Client: The target is a bacterial CBS domain-containing protein.

Target sequence: MGIGWGEDIVLEKMRKMLVRDLMNREVKFIKEDASLLDAVWKMKQFGVSSLIVESANKGDGYGIVTRKDLINKLIDPDPGAQHALVADVMTRPAIMVPPNISVSACVKLMKRYNLRRIPVFDGKEIVGVISNSDIFAKFYPGPSVD

Starting binder sequence: SDDDEEIEEIIKALLSILKKTSDELTLAQKKNIVKVLEIIMKITKTSESLKRALKELKEEVEEEEEEEEQ

The predicted pose of the binder on its target:
Amino acid sequence: MGIGWGEDIVLEKMRKMLVRDLMNREVKFIKEDASLLDAVWKMKQFGVSSLIVESANKGDGYGIVTRKDLINKLIDPDPGAQHALVADVMTRPAIMVPPNISVSACVKLMKRYNLRRIPVFDGKEIVGVISNSDIFAKFYPGPSVD
Amino acid sequence: SDDDEEIEEIIKALLSILKKTSDELTLAQKKNIVKVLEIIMKITKTSESLKRALKELKEEVEEEEEEEEQ
């Protein structure tokens, strides 16, 4: 039981695992000119908390919109909130990672940018989304059950 | 610094995609990769060689964009 066995052991396991081994491969997209309510419905329909916003504007890059983004705008007393579009609340460009990098590198990027999820891009298309929740579930399971 | 070294793994992988598969990527995909690299490199201490590689690749993407406008 050396110093740092807990956190150092987990970090070492994260260095040995690739993003593609942990990512969610069911990627859901939305157009930037969709309404916020369309985005809410799509998240609910597919059981996802984020949508990838398609690269519609000539190399503006992919965006990402989250449940938090939608809720924050929809409860805003601003008179224009009910007419807002996904483009008005999304983050663009979305930070993306390739599938063949370590989970450790990905976690450090998430920490640096305070990100809960990152789209995974393989050079041609978005192939998955890696999330804070998926990483936490994999590397920090609940208490042992005897 | 150890965190910067590991995040450089992501920078190198994105640069490799842009270099190796440029003929297979659309202009929009190339521009997206450049923008992501610029964001990551803004707050990551990155070697001068990686900064130069991005600069060269960004210039190539900008030249391609100008050609498509014709």
């Amino acid at each position: 039981m050396g110093i740092g066995w807990g956190e150092d052991i987990v970090l070492e396991k994260m260095r040995k695992m690739l993003v593609r081994d942990l990512m969610n491969r069911e990627v859901k997209f939305i157009k930037e000119d969709a309404s916020l309510l369309d985005a809410v419905w799509k998240m609910k329909q597919f059981g996802v908390s984020s949508l990838i916003v398609e690269s519609a504007n000539k190399g503006d890059g992919y965006g990402i919109v989250t449940r938090k983004d939608l809720i924050n705008k929809l409860i805003d007393p601003d008179p224009g909130a009910q007419h807002a579009l996904v483009a008005d609340v999304m983050t663009r460009p979305a930070i993306m990672v390739p599938p063949n990098i370590s989970v450790s590198a990905c976690v450090k990027l998430m920490k640096r940018y305070n990100l809960r999820r990152i789209p995974v891009f393989d050079g041609k298309e978005i192939v998955g989304v890696i999330s804070n929740s998926d990483i936490f579930a994999k590397f920090y399971p609940g208490p042992s059950v005897d | 610094s150890d965190d910067d070294e590991e995040i450089e793994e992501i920078i190198k992988a994105l640069l490799s995609i842009l270099k190796k598969t440029s003929d297979e990527l659309t202009l929009a995909q190339k521009k997206n990769i450049v923008k992501v690299l610029e964001i990551i490199m803004k707050i990551t201490k990155t070697s001068e060689s990686l900064k130069r590689a991005l600069k060269e690749l960004k210039e190539e993407v900008e030249e391609e964009e100008e050609e498509e406008e014709q």

Consultant: All structures and binding effects here are computed rather than measured.

Client: Does mutating the binder's Ile40 to Leu compromise predicted binding relative to the starting sequence?

Consultant: Yes, it compromises it. Ile40, in the binder's second helix, rests against the target's Leu109, whereas leucine only grazes Leu109 and Tyr113. The binder's Glu9 also loses contacts. Leucine branches differently, which may fit less well here. The starting sequence remains the parent.

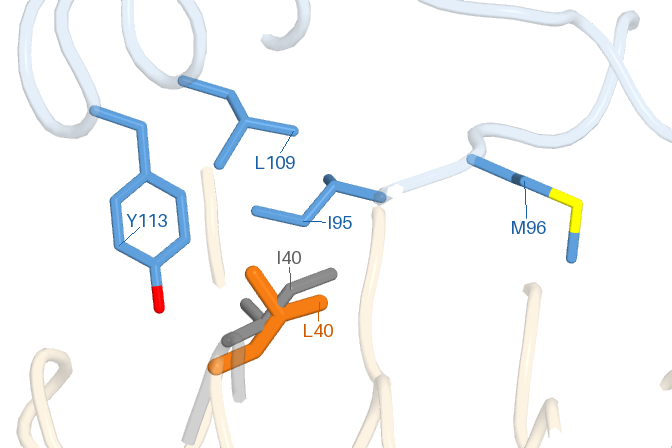
Ile40 to Leu near the target's Leu109 and Tyr113, with the old side chain gray, the new one orange and target residues blue. Here and below, any dashes link polar atoms that lie close in one sampled model; the text follows the consensus of the predictions, so the two can differ.

Client: Asp4 to Gly with Ile10 to Val: keep or toss, binding-wise?

Consultant: Toss; predicted binding worsens. In the first helix, glycine gives up Asp4's salt bridge to the target's Arg112. Ile10 touches the target's Val97, Ile101, Ala105 and Leu109, but the shorter valine reaches only Val97 and Ala105. Either mutation could be responsible.

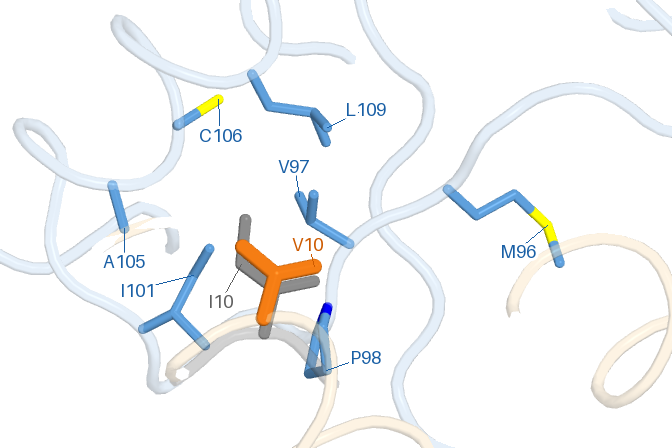
Ile10 to Val beside the target's Val97, Ile101, Ala105 and Leu109.

Client: Tell me whether Ile10 to Met leaves modelled binding better or worse than the parent sequence.

Consultant: Far worse, so it is dropped. The binder cannot be placed with confidence, leaving methionine's contacts unknown. Its long, flexible side chain may not suit the hydrophobic patch that compact isoleucine covers.

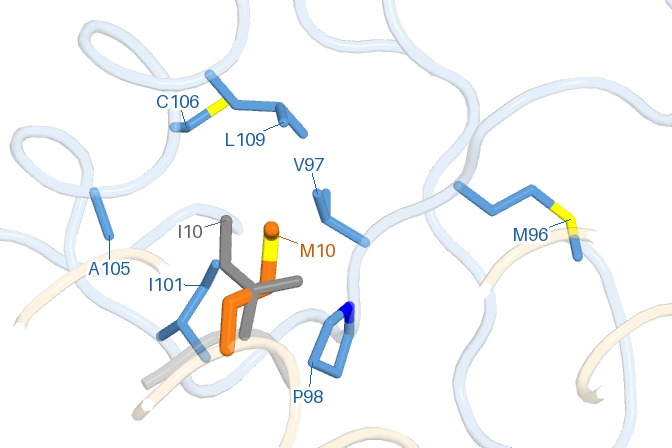
Ile10 to Met near the target's Val97, Ile101, Ala105 and Leu109.

Client: Relative to the parent sequence, is the Ile33 to Phe variant predicted to be tighter or looser?

Consultant: Neither; the parent stays. The ring keeps this second-helix position's contact with the target's Phe121 and adds Met96. The binder's Ile17 and Thr21 gain contacts too, but its Glu9 loses hold of the target's Ile101 and Ser102. These shifts may cancel.

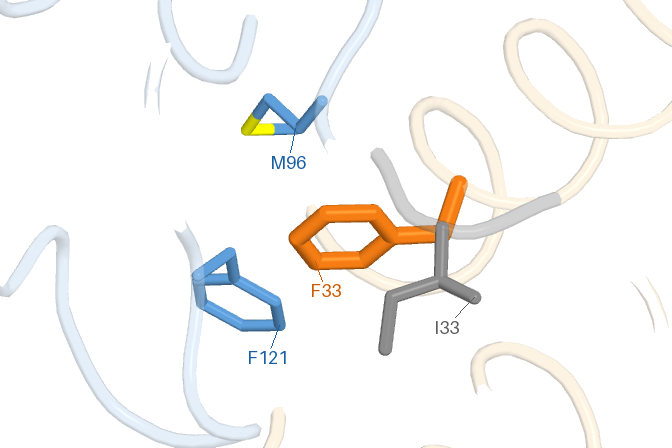
Ile33 to Phe beside the target's Met96 and Phe121.

Client: Could you tell me whether Ala13 to Gly improves affinity?

Consultant: Yes, predicted affinity improves, and this becomes the parent sequence. Ala13, in the first helix, leans on the target's Pro98, while glycine hardly reaches it. The contacts don't explain the gain, though removing a methyl group might let the helix settle more comfortably.

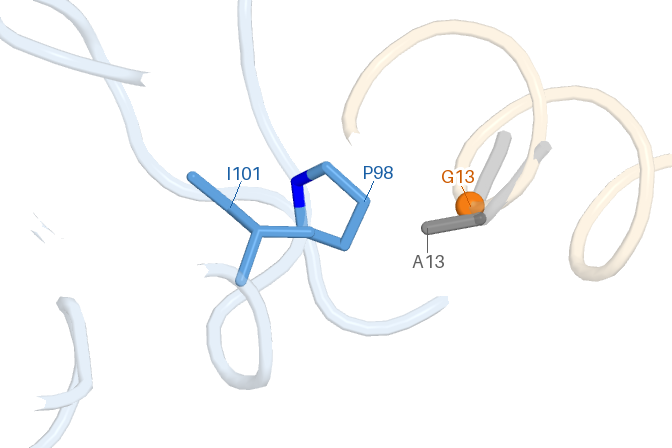
Ala13 to Gly near the target's Pro98 and Ile101.

Client: Do Leu25 to Met and Ile43 to Arg together compromise binding relative to that parent?

Consultant: No, they are a predicted improvement, and both carry forward. Met25, in a binder loop, lies against the target's Phe121 as leucine does. Arg43, in the second helix, retains isoleucine's backbone hydrogen bond to the target's Arg112 and its packing with Arg112 and Tyr113, plausibly through its long hydrocarbon stem. With the same partners throughout, the source of the gain is unclear.

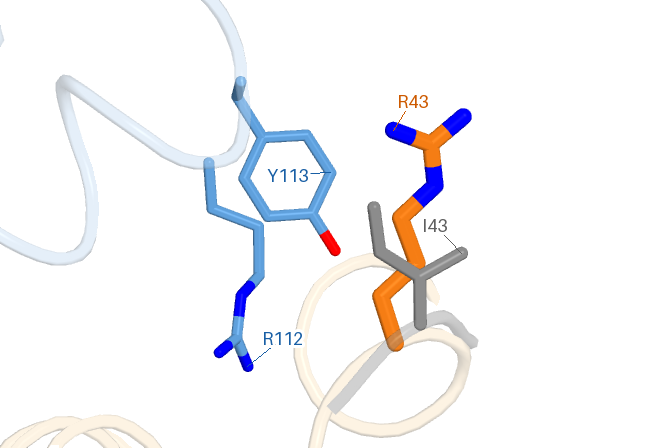
Ile43 to Arg beside the target's Arg112 and Tyr113.

Client: Glu66 to Ala: keep or toss?

Consultant: Either. Predicted binding is essentially unaffected, so the parent keeps glutamate. Neither side chain makes lasting target contact from this spot in the third helix.

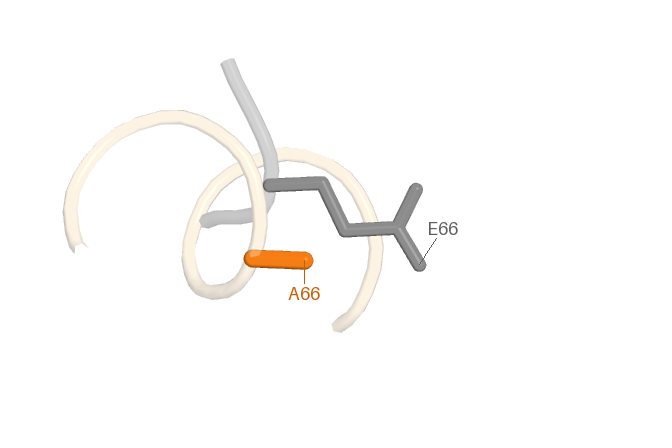
Glu66 to Ala, with no target residue close enough to draw.

Client: Tell me whether Glu9 to Met with Thr44 to Trp leaves binding better or worse.

Consultant: Far worse in the prediction; neither is kept. Glu9, in the first helix, hydrogen-bonds to the target's Ser102 and touches Ile101 and Ala105. Methionine loses those bonds and merely brushes Ile101. In the loop after the second helix, tryptophan presses on the target's Arg112, which threonine only skims, and the binder's Asp4 and Ile7 lose that arginine. Lost polar bonds, crowding at Arg112 or both may be to blame.

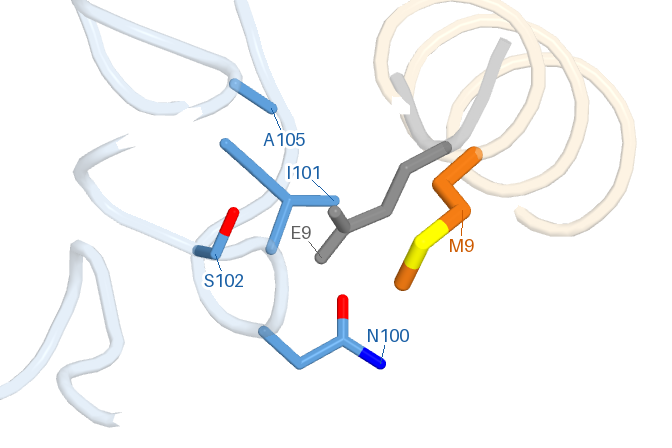
Glu9 to Met near the target's Ile101, Ser102 and Ala105.

Client: Is a variant with Ile7 to Tyr, Asn32 to Ile, Ile33 to Leu and Arg43 to Tyr tighter or looser?

Consultant: Much looser, by prediction, so the parent stands. Tyr7 keeps the first helix against the target's Lys108, Leu109 and Arg112 and adds a hydrogen bond to Lys108's backbone. Ile32 adds the target's Asp60 to its Gly61 contact, and Tyr43 keeps arginine's partners. However, Leu33 lets go of the target's Phe121, and the Asp4 salt bridge to the target's Arg112 disappears. Those losses may outweigh the additions, but no single mutation can be blamed.

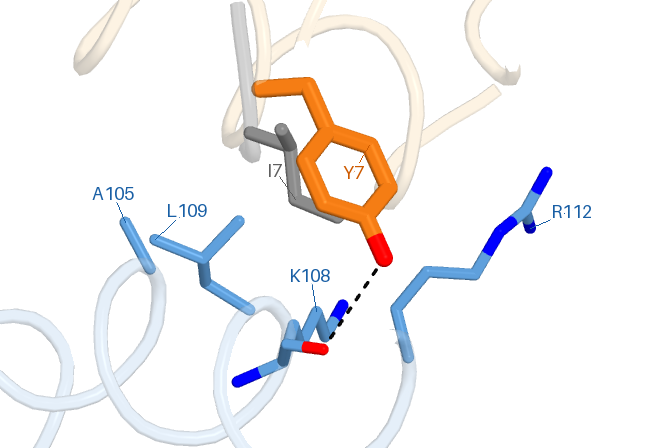
Ile7 to Tyr beside the target's Lys108, Leu109 and Arg112.

Client: I'd like to know whether Ile10 to Val alone improves affinity.

Consultant: No, predicted affinity is steady, and isoleucine stays. Valine misses the target's Ile101 but holds Val97, Ala105 and Leu109, apparently enough of the patch. This casts suspicion on Asp4 to Gly in the earlier paired step, although the parent sequence has changed since.

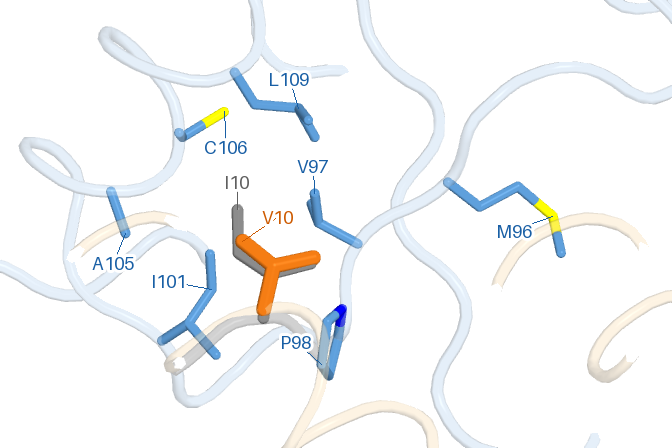
Ile10 to Val among the target's Val97, Ile101, Ala105 and Leu109.

Client: Does Ala28 to Gly compromise binding?

Consultant: No, it is predicted to match the parent, which is retained. Ala28, early in the second helix, sits against the target's Gly59, while glycine just grazes Lys58 and Gly59. That small loop contact seems dispensable.

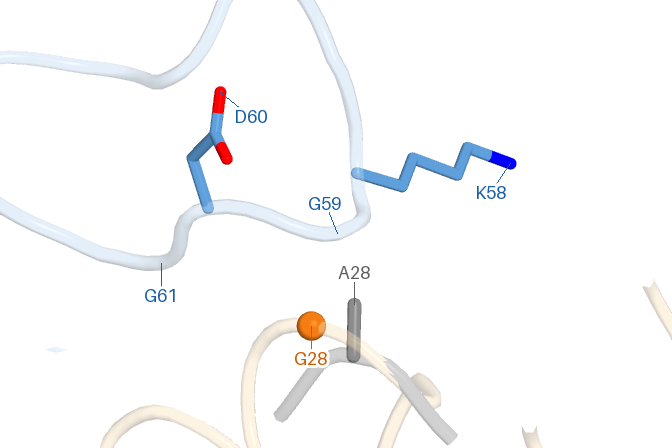
Ala28 to Gly near the target's Lys58 and Gly59.

Client: Glu8 to Gln, Thr21 to Lys, Lys35 to Gln and Ile40 to Leu: keep or toss?

Consultant: Keep; predicted binding improves, and all four enter the parent sequence. Position 8 makes no stable target contact either way. In the first helix, Thr21 barely reaches the target's Gly123, whereas lysine packs there and hydrogen-bonds to the backbone of Asp122. In the second, Gln35 sits more firmly on the target's Pro93 than lysine does, and Gln29 gains the target's Tyr62 and Phe121.

Leu40 trades packing on the target's Ile95 and Leu109 and a backbone hydrogen bond to Tyr113 for packing on Tyr113. Since it lowers predicted binding alone in the starting sequence, it may be a passenger here, or suit its new surroundings. The new loop contacts could explain the gain, but no mutation is isolated.

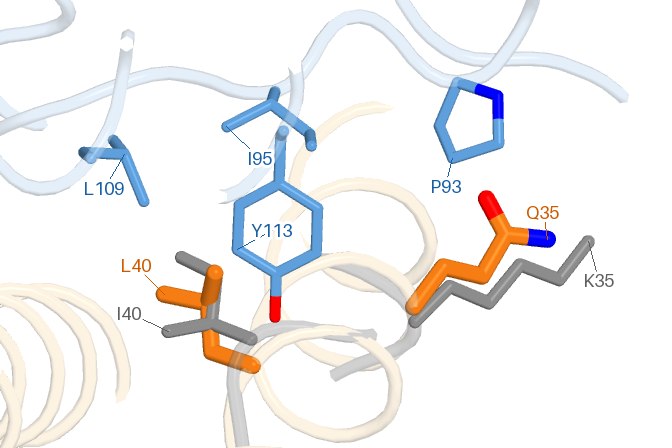
Ile40 to Leu and Lys35 to Gln near the target's Pro93, Ile95, Leu109 and Tyr113.

Client: Tell me whether Glu6 to Leu with Asn32 to His leaves binding better or worse than that parent.

Consultant: Neither; modelled binding looks about equal, and the parent is unchanged. Leu6 preserves first-helix packing on the target's Ser104, Ala105 and Lys108, but forfeits salt bridges to Arg15 and Lys108 and a hydrogen bond to Ser104. His32 keeps asparagine's hydrogen bonds to the backbone of the target's Tyr62 and Ala94, and adds packing on both and on Pro93. The effects may offset, or both may be small.

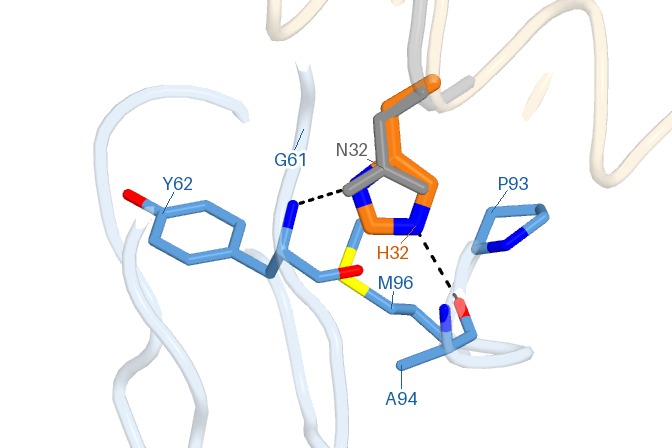
Asn32 to His beside the target's Gly61, Tyr62, Pro93, Ala94 and Met96.

Client: Is the variant with Ile17 to Asn and Leu27 to Val tighter or looser?

Consultant: Looser, as predicted binding goes, so both are discarded. Ile17, in the first helix, nestles against the target's Pro98, Phe121 and Asp122, while polar asparagine touches only Gly123. Position 27 has no lasting target contact with either residue. Lost hydrophobic packing is the likelier cause, though valine could also unsettle the second helix.

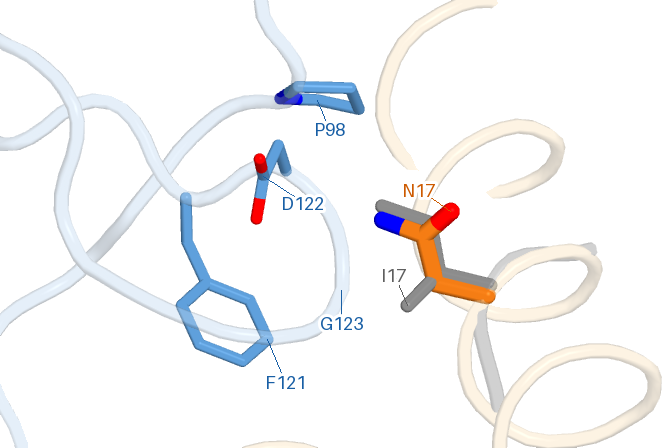
Ile17 to Asn near the target's Pro98, Phe121, Asp122 and Gly123.

Client: Could you tell me whether Asp3 to Asn, Glu24 to Lys, Ile39 to Trp and Arg43 to Lys together improve affinity?

Consultant: No, predicted affinity drops, and none is kept. Neutral Asn3 loses aspartate's salt bridge to the target's Lys108, while position 24 stays marginal. Trp39 swaps the target's Pro93 for Ile95 and still touches Tyr113, but loses its backbone hydrogen bond to that residue. Lys43 keeps Tyr113 but abandons the target's Arg112, to which Arg43 hydrogen-bonds despite their like charges. The binder's Ile7 also loses Arg112, and its Glu6 loses the target's Arg15. Several of these losses may contribute.

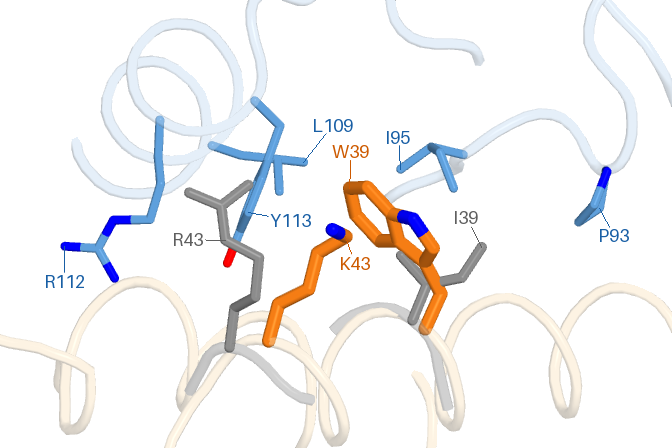
Ile39 to Trp and Arg43 to Lys near the target's Pro93, Ile95, Arg112 and Tyr113.

Client: Do Ile10 to Ser and Gln35 to Asp compromise binding?

Consultant: Yes, they compromise predicted binding, so the parent stays. Small, polar serine only skirts the target's Val97, Pro98, Ile101 and Leu109, and the shorter Asp35 scarcely reaches its Pro93. The binder's Glu6 also loses its salt bridge to the target's Lys108. Uncovering the hydrophobic patch probably hurts, though aspartate may share the blame.

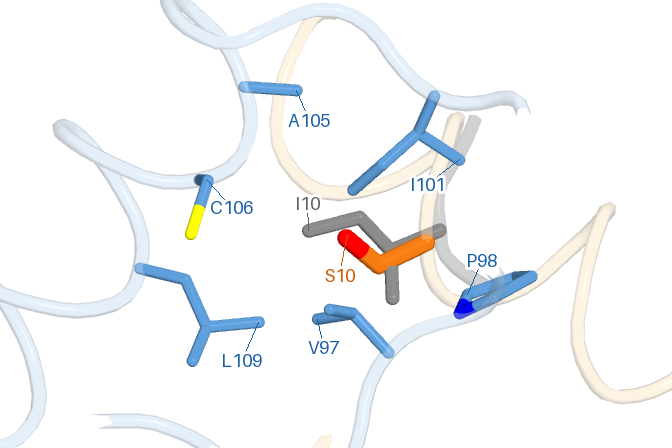
Ile10 to Ser near the target's Val97, Pro98, Ile101 and Leu109.

Client: Which design is best overall?

Consultant: The one carrying Glu8 to Gln, Ala13 to Gly, Thr21 to Lys, Leu25 to Met, Lys35 to Gln, Ile40 to Leu and Ile43 to Arg. It is predicted to bind far better than the start, with a confidently modelled interface.

Final binder sequence: SDDDEEIQEIIKGLLSILKKKSDEMTLAQKKNIVQVLEILMKRTKTSESLKRALKELKEEVEEEEEEEEQ

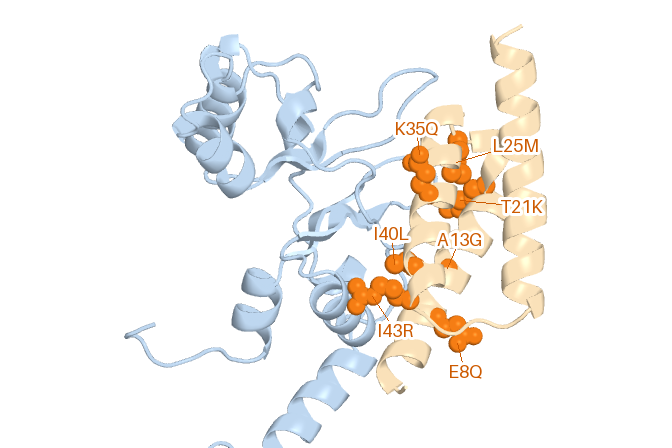
The whole final complex, with the target pale blue, the binder pale orange and side chains that differ from the start as orange spheres.

Client: What does this target want from a binder?

Consultant: The predictions favor a compact, branched hydrophobic residue at binder position 10, isoleucine or valine, covering the target's Val97, Ala105 and Leu109. Ile7 and Ile17 flank it, and glycine is preferred to alanine at 13. Acidic residues at 3 and 4 pair with the target's Lys108 and Arg112, while the charge at 6 appears negotiable.

Further along, the predictions favor hydrophobic cover for the target's Phe121, from Met25 and isoleucine or phenylalanine at 33. Lys21 and asparagine or histidine at 32 supply hydrogen bonds to the target's loop backbones. Gln35 meets the target's Pro93, and Ile39, Leu40 and Arg43 surround its Tyr113, with Arg43 also holding Arg112. Many of these preferences rest on combined mutations.

Avoid methionine at 10 and, more tentatively, polar residues at 10 or 17, leucine at 33, methionine at 9 and tryptophan at 39 or 44. Every variant that breaks the Asp4 salt bridge to the target's Arg112 has weaker predicted binding, so the predictions favor leaving that pair intact.